The target is a DUF6894 domain-containing protein from Methylobacterium, possibly just one domain of it.

Target sequence: MPQRYFFRLVHAETVIEDPTGVVADDLDQALVEALAAIAELRTEGELPGDAGDWQLEIKDEAGILLSTLHLD

Starting antibody Fv, with its heavy chain (HC) and light chain (LC) each numbered sequentially: VH: QVQLVQSGAEVKKPGASVKLSCKASGFIISQGGISWVRQAPGQGLEWMGEIRNNIGKTNYAQKFQGRVTITADTSTSTAYMELSSLRSEDTAVYYCARIKFRRLPGGYLIMVRVLDSWGQGTLVTVSS VL: DIQMTQSPSSLSASVGDKVTITCHASQGIINDLAWYQQKPGKAPKPLIYAAKYLQSGVPSRFSGGGSGADYTLTISSLQPEDFATYYCQQYFSYPYTFGQGTKVEIK

This is the structural model for those sequences.
């Protein structure tokens, strides 16, 4: 069932919050949406690609952490 | 800077097919997505479908399902839209546009699906 | 499909007027809404994303609001370059439908 997923990008003390989220069919699709956004950030130089320590957190509407992905 | 350059105007007869191209520069088409939107003379915008190259998926409006095929050739940075079984009501300007997946206003991540860069449009005229 | 209905279909206004255009979605879309401006013979350009955020380079006289199924685009003091047709578009679920457009004309 589709639901709204929220993302957080974390690097040391720096946090980039996603207050609006995106609708996706499931967690796998939510990950696809997040990776597309991250690819844009890297291509446009807004996320240091060589930092390597960023983490992506995926949460549901209730704020429950569903997944954490370490970004290269 | 992002630029989308579309193929030239087409004149077709009913029942024919048309394949339009949209050459992208200033962004990596294999890591992005392209939507196709049409506008009949004097009418509004109509979303036809999209290709999301980063995940290899297409999505079409039900109205065009079975008649539209959207593809991309990443080696030439070109997206294509083919519309078959043309009718007079398919006369329109056809636009390609880049899909933007996020914005960072004030350091917040906002997930979007906004068409932020558009091609110049291609007129397709279907007449007998 | 989510139907997007704009009001009004057209309006006449003078430079300096406040203009408000509404967009009604046939179901709630949780702020997954963009606004576009189109001038004759040109491709549309984005103005507003996520219901209320301005695209880079868009003058602050433009603002967006609303929630759920009902959204607005407001131009606080209409300028000569603002005479155009405006479209809302939902990107909540496929297909990503547009409203029918609102033409803003010189009075």
């Amino acid at each position: 069932m589709p639901q709204r997923y929220f993302f957080r990008l974390v690097h040391a003390e720096t946090v980039i919050e996603d207050p609006t989220g995106v609708v996706a069919d499931d967690l796998d699709q939510a990950l696809v949406e997040a990776l597309a956004a991250i690819a844009e950030l890297r291509t446009e130089g807004e996320l240091p690609g060589d930092a390597g320590d960023w983490q992506l957190e995926i949460k549901d509407e209730a704020g429950i952490l569903l997944s954490t992905l370490h970004l290269d | 800077q992002v630029q989308l350059v579309q193929s030239g105007a087409e004149v077709k007869k009913p029942g024919a097919s048309v394949k339009l191209s949209c050459k992208a520069s200033g962004f990596i088409i294999s890591q992005g997505g392209i939507s196709w939107v049409r506008q009949a003379p004097g009418q509004g915008l109509e979303w036809m479908g999209e290709i999301r190259n980063n995940i290899g998926k297409t999505n079409y409006a039900q109205k065009f399902q079975g008649r539209v095929t959207i593809t991309a050739d990443t080696s030439t940075s070109t997206a294509y839209m083919e519309l078959s079984s043309l009718r007079s009501e398919d006369t329109a300007v056809y636009y390609c546009a880049r899909i933007k997946f996020r914005r960072l206003p004030g350091g917040y991540l906002i997930m979007v699906r906004v068409l932020d860069s558009w091609g110049q449009g291609t007129l397709v005229t279907v007449s007998s | 499909d989510i139907q997007m209905t704009q009001s009004p279909s057209s309006l006449s206004a003078s430079v300096g007027d406040k203009v408000t255009i509404t967009c009604h979605a046939s179901q709630g879309i949780i702020n997954d809404l963009a606004w576009y401006q189109q001038k004759p013979g040109k491709a549309p350009k984005p103005l507003i994303y996520a219901a209320k955020y301005l695209q880079s380079g868009v003058p602050s006289r433009f603002s967006g609001g609303g929630s759920g199924a009902d959204y607005t685009l407001t131009i606080s003091s209409l300028q000569p370059e603002d005479f155009a047709t405006y479209y809302c578009q939902q990107y909540f679920s496929y297909p990503y439908t547009f409203g029918q457009g609102t033409k803003v004309e010189i009075k």

All structures and binding outcomes described here come from computation, and none has been measured.

What happens when HC Gly107Arg + Met111Leu is made in the starting design, our first template? The pair is predicted to bind worse, so the template, meaning the best design so far, stays as it is. Both positions lie in CDR-H3. Gly107 only grazes target Ile16, whereas Met111 packs against target Phe7, Gly21, Val22, Glu33 and Ala37, between strand and helix. Arginine adds bulk and restricts the backbone, and leucine branches where methionine is slender. Either might disturb the fit, but the variant has no reliable modelled pose to show how.

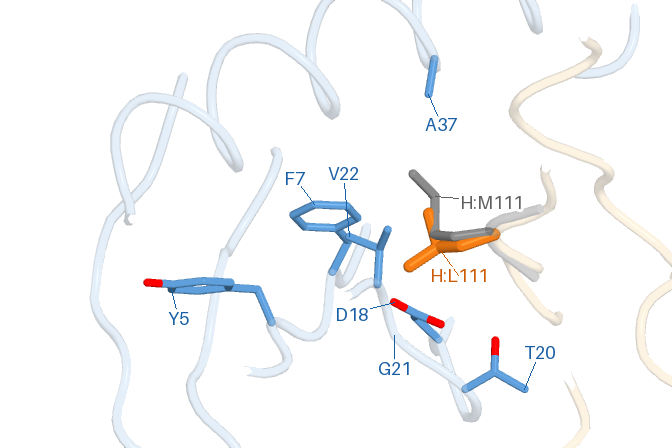
HC Met111Leu near target Phe7, Gly21, Val22 and Ala37, with the old side chain in gray, the new one in orange and target residues in blue. The close-ups each come from a single predicted structure, whose polar contacts are dashed; the text counts only contacts that most of the models share.

How does HC Leu109Thr + LC Asp32Asn fare? This round brings a large predicted loss. HC Leu109, in CDR-H3, packs against target Asp18 and makes a backbone-to-backbone hydrogen bond with target Glu17. LC Asp32, in CDR-L1, forms a salt bridge with target Arg4. Threonine is smaller and more polar than leucine, and asparagine gives up the negative charge. The new contacts are uncertain, and the damage could come from either chain.

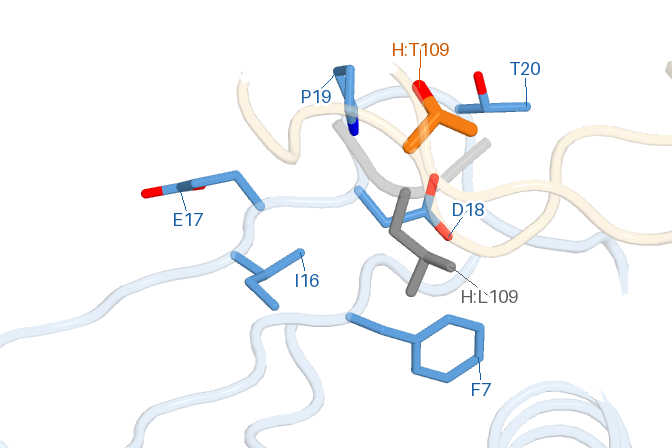
HC Leu109Thr with target Phe7, Ile16, Glu17 and Asp18.

What does HC Arg52Glu + Arg113Leu do? The modelled interaction gets much weaker. In the template, HC Arg52 from CDR-H2 and HC Arg113 from CDR-H3 converge on Glu33 of the target helix, each forming a salt bridge. The variant cannot be placed with confidence, but the chemistry suggests a reason: one positive partner becomes neutral and the other becomes negative, which could repel Glu33.

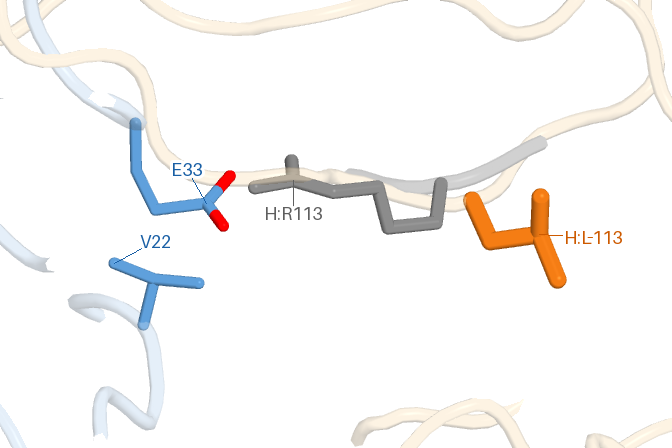
HC Arg113Leu, laid onto the template's pose, with target Val22 and Glu33.

What about HC Leu109Glu alone? It is predicted to be damaging. Leucine here lies against target Asp18 while its backbone pairs with target Glu17, so glutamate would bring a negative charge to an already acidic strand. Repulsion is a plausible cause, although no dependable pose is available to confirm it.

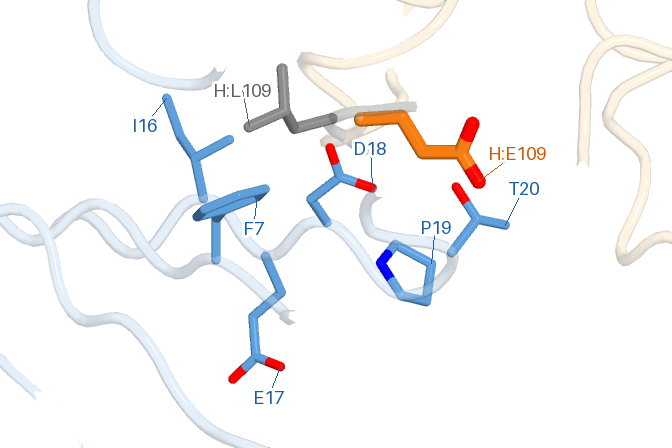
HC Leu109Glu with target Phe7, Glu17, Asp18 and Pro19.

And HC Leu109Phe? It is predicted to be tolerated, with essentially no change, and the template keeps leucine. Phenylalanine preserves the backbone hydrogen bond to target Glu17 and trades the contact with Asp18 for hydrophobic packing against target Phe7, Leu9 and Leu56. Elsewhere, HC Arg113 gains packing on target Val22, while HC Gln31 loses its hydrogen bond to target Thr43 and HC Tyr108 stops packing on target Glu17. These shifts may cancel out.

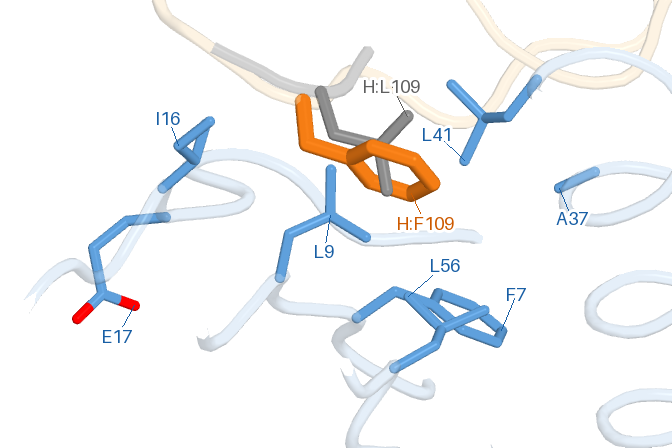
HC Leu109Phe with target Phe7, Leu9, Glu17 and Leu56.

What is the effect of HC Lys100Asn? The design is predicted to bind better and becomes the template. Lys100, in CDR-H3, packs against target Glu40 and forms salt bridges with Glu40 and Glu44 on the helix. Asparagine replaces all this with a hydrogen bond to Glu40, so the contacts alone do not explain the gain. Perhaps a short, neutral side chain is cheaper to immobilize and strip of water, particularly with HC Arg98 and Arg102 supplying positive charge nearby.

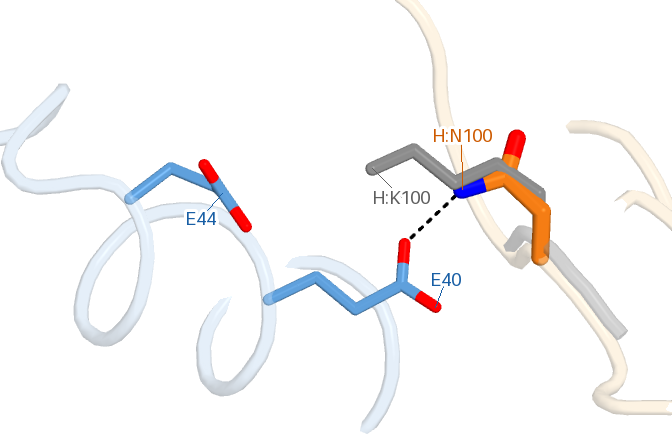
HC Lys100Asn with target Glu40 and Glu44.

How does this template respond to HC Leu109Val + Arg113Tyr? The pair is strongly disfavored by the calculation. Valine shortens the side chain that rests on target Asp18, beside the backbone link to Glu17, and tyrosine cannot reproduce arginine's salt bridge to target Glu33. With the resulting complex poorly defined, both remain possible causes.

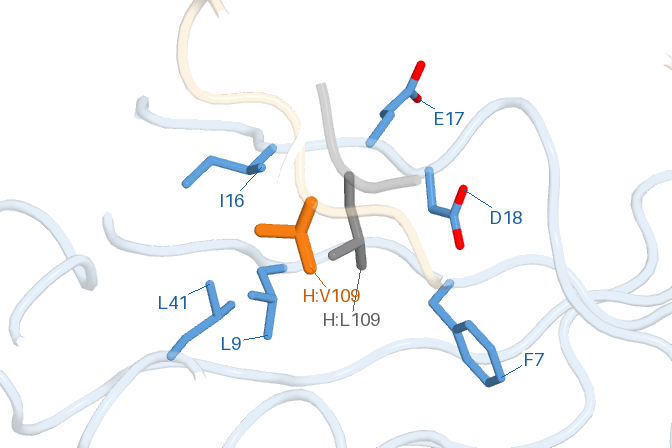
HC Leu109Val with target Phe7, Leu9, Glu17 and Asp18.

What follows from HC Arg52Asn + Met111Leu? The variant is predicted to bind far worse and has no trustworthy pose. Asparagine removes the charge that HC Arg52 offers target Glu33, and leucine reshapes the side chain packed against target Phe7, Val22, Glu33 and Ala37. Neither substitution is isolated. Still, every variant that replaces an arginine partner of Glu33 has suffered a large predicted loss, which suggests that this charge pairing matters.

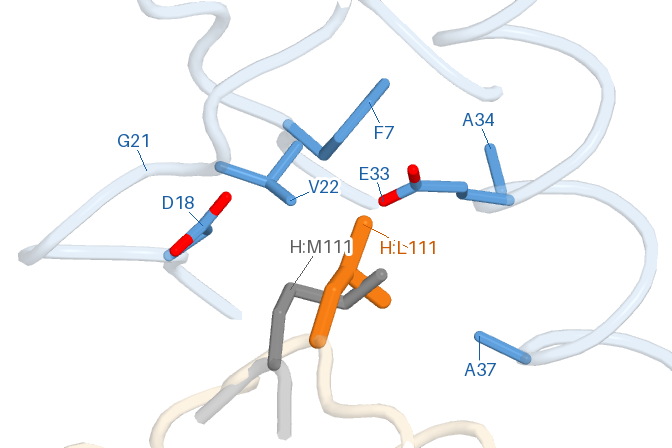
HC Met111Leu with target Phe7, Val22, Glu33 and Ala37.

How does HC Tyr108Ser + Ile110Leu compare? The modelled interaction gets weaker. These CDR-H3 residues both rest on Pro19 in a target loop, and Tyr108 also packs against target Glu17. Serine removes a broad aromatic face of the kind that suits proline, while leucine moves the branch point of the other side chain. Poorer coverage of Pro19 is a reasonable guess, though the variant's position on the target is unresolved.

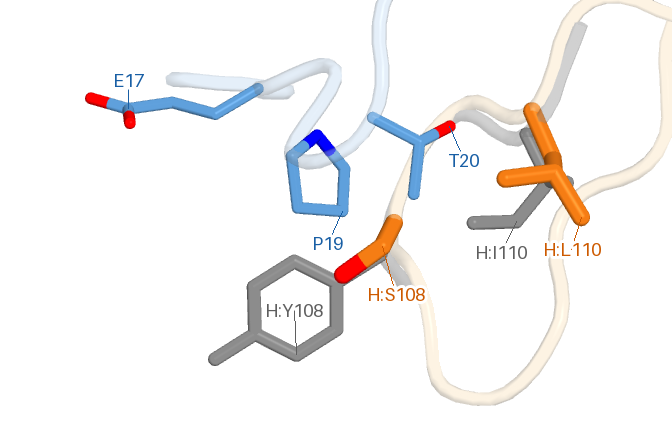
HC Tyr108Ser + Ile110Leu with target Glu17, Pro19 and Thr20.

What comes of HC Gly107Ser + Leu109Arg? The result is a large predicted loss. Positive charge might seem suited to target Glu17 and Asp18, but the template engages them here through backbone pairing and packing. Arginine may sit badly near the hydrophobic residues that phenylalanine reached from position 109. Serine could also constrain the loop where glycine brushes target Ile16. No convincing pose emerges to separate these possibilities.

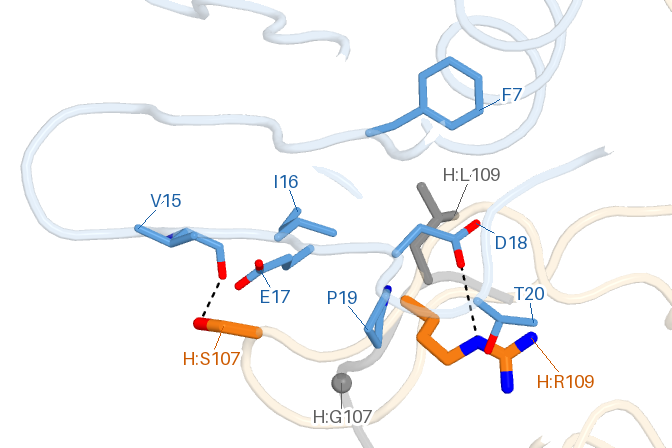
HC Gly107Ser + Leu109Arg with target Phe7, Ile16, Glu17 and Asp18.

What does HC Leu109Ile do by itself? It is disfavored by the calculation, and the template again stands. Isoleucine matches leucine in size and hydrophobicity but branches right next to the backbone, as threonine and valine do. That shape may interfere with packing on target Asp18 or pairing with Glu17, although the geometry is too uncertain to tell. Leucine and phenylalanine, the residues that fare best here, are both nonpolar and branch farther out.

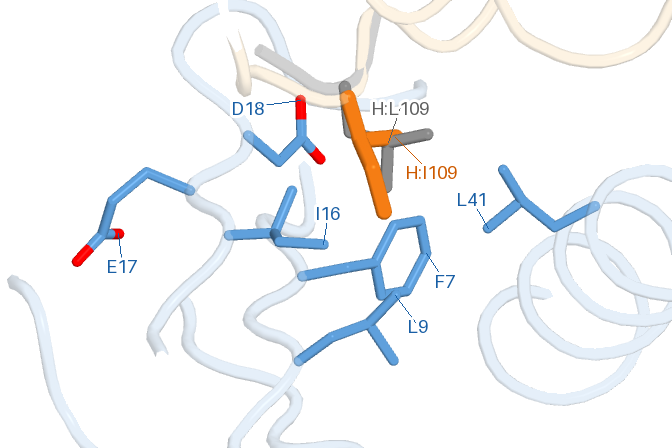
HC Leu109Ile with target Phe7, Leu9, Glu17 and Asp18.

Where does HC Arg102Ala lead? It produces a large predicted gain and is carried into the template. In CDR-H3, Arg102 packs against target Ala37, Glu40 and Leu41, hydrogen-bonds to the Glu40 backbone and forms a salt bridge with Glu46. Alanine gives up the salt bridge and the packing on Glu40, but still touches Ala37 and Leu41, and its own backbone hydrogen-bonds to Glu40. A methyl group may suit this nonpolar patch of helix better than a long, charged side chain, letting the loop settle against it.

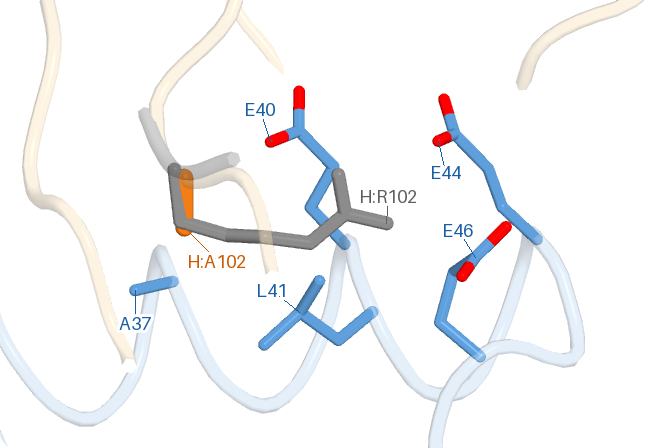
HC Arg102Ala with target Ala37, Glu40, Leu41 and Glu46.

What happens with HC Asn54Ala + LC Ile30Asp? Together they are predicted to be advantageous, and both enter the template. In CDR-H2, HC Asn54 barely reaches target Ala36, and alanine makes only light contact with Val32 and Ala36. In CDR-L1, LC Ile30 only skims target Arg4 in the outgoing template, whereas aspartate forms a salt bridge with it, albeit close to the like charge of target Glu61. Meanwhile, HC Ala102 loses its backbone hydrogen bond to target Glu40, and HC Met111 no longer packs on target Glu33. The new salt bridge is an appealing explanation, but the credit belongs to the pair.

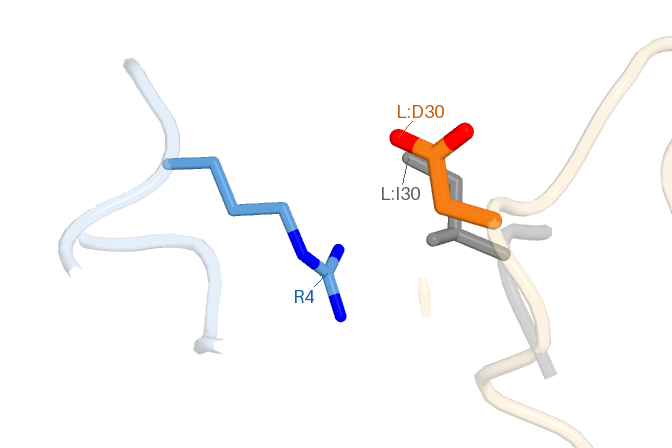
LC Ile30Asp with target Arg4.

What about HC Met111Ile + LC Asp30Glu? The modelled interaction gets stronger, making this the new template. HC Ile111 retains methionine's packing on target Phe7 and Val22, though not on Ala34. The longer LC Glu30 keeps the salt bridge to target Arg4, adds packing against it and no longer has the close approach to Glu61. Elsewhere, HC Ile28 packs on target Thr43 and HC Ala102 regains its backbone bond to target Glu40, while HC Lys57 loses a salt bridge to target Asp25. Better charge placement, a less flexible side chain at HC 111, or both could account for the result.

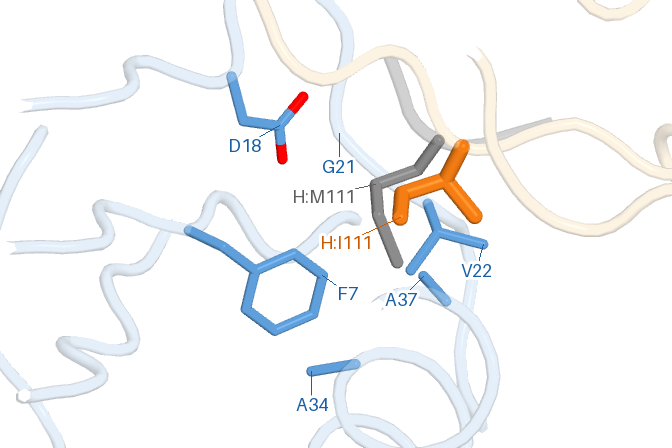
HC Met111Ile with target Phe7, Val22, Ala34 and Ala37.

How does LC Glu30Tyr + Tyr53Phe turn out? It is predicted to bind worse and is not kept. LC Tyr30 still packs on target Arg4 but cannot form glutamate's salt bridge. LC position 53, in CDR-L2, makes no consistent target contact with either ring. The missing charge is therefore the likelier cause, although an indirect effect from position 53 cannot be excluded.

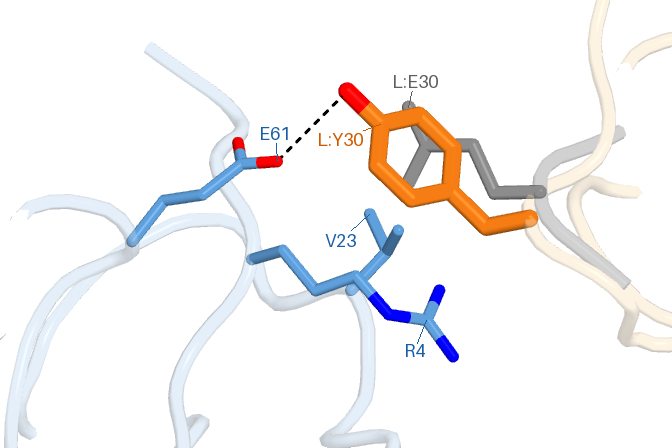
LC Glu30Tyr with target Arg4, Val23 and Glu61.

What does HC Gln31Ile change? It is predicted to be tolerated, with no clear gain or loss, so glutamine stays. In the template, this CDR-H1 residue hardly contacts target Thr43, while isoleucine packs against Ala39 and Thr43. Nonpolar contact suits those residues, yet adding it here brings no evident predicted benefit.

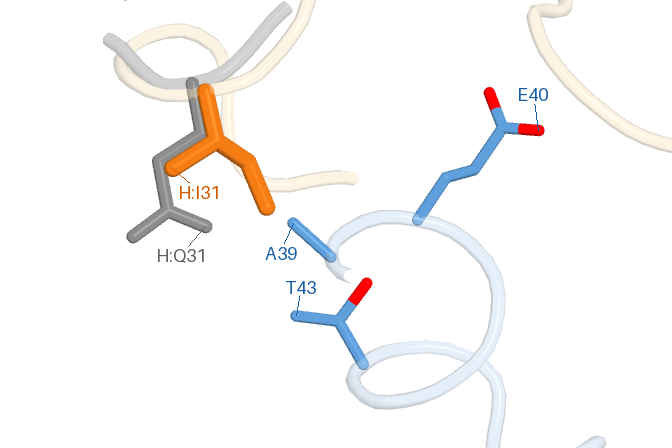
HC Gln31Ile with target Ala39, Glu40 and Thr43.

The best design overall carries HC Asn54Ala + Lys100Asn + Arg102Ala + Met111Ile + LC Ile30Glu. It is predicted to bind far better than the starting design, and its interface is modelled with confidence.

Final sequence: VH: QVQLVQSGAEVKKPGASVKLSCKASGFIISQGGISWVRQAPGQGLEWMGEIRNAIGKTNYAQKFQGRVTITADTSTSTAYMELSSLRSEDTAVYYCARINFARLPGGYLIIVRVLDSWGQGTLVTVSS VL: DIQMTQSPSSLSASVGDKVTITCHASQGIENDLAWYQQKPGKAPKPLIYAAKYLQSGVPSRFSGGGSGADYTLTISSLQPEDFATYYCQQYFSYPYTFGQGTKVEIK

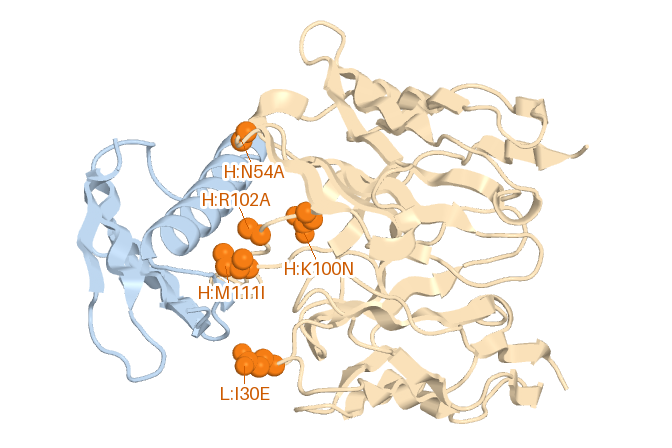
The whole final complex, with the target in pale blue, the binder in pale orange and the side chains that differ from the start as orange spheres.

Against this target, the predictions favor a CDR-H3 that spans helix and strand. Along the helix, they favor short, neutral residues at HC 100 and 102: asparagine to hydrogen-bond with target Glu40, and alanine against target Ala37 and Leu41. HC Phe101 and Leu104 provide the surrounding packing. On the strand side, they favor leucine or phenylalanine at HC 109, with its backbone paired to target Glu17. The evidence from paired substitutions supports keeping HC Tyr108 and Ile110 over target Pro19, with Ile111 against target Phe7 and Val22.

Charge is favored at particular sites: HC Arg52 and Arg113 facing target Glu33, and LC Glu30 and Asp32 facing target Arg4. HC Arg98 also pairs with target Glu44, though it is never varied. The predictions argue against stripping the charged partners from Glu33 or Arg4, and against charge or branching next to the backbone at HC 109. They also caution against keeping a long, basic side chain at HC 100 or 102 simply because it makes a salt bridge.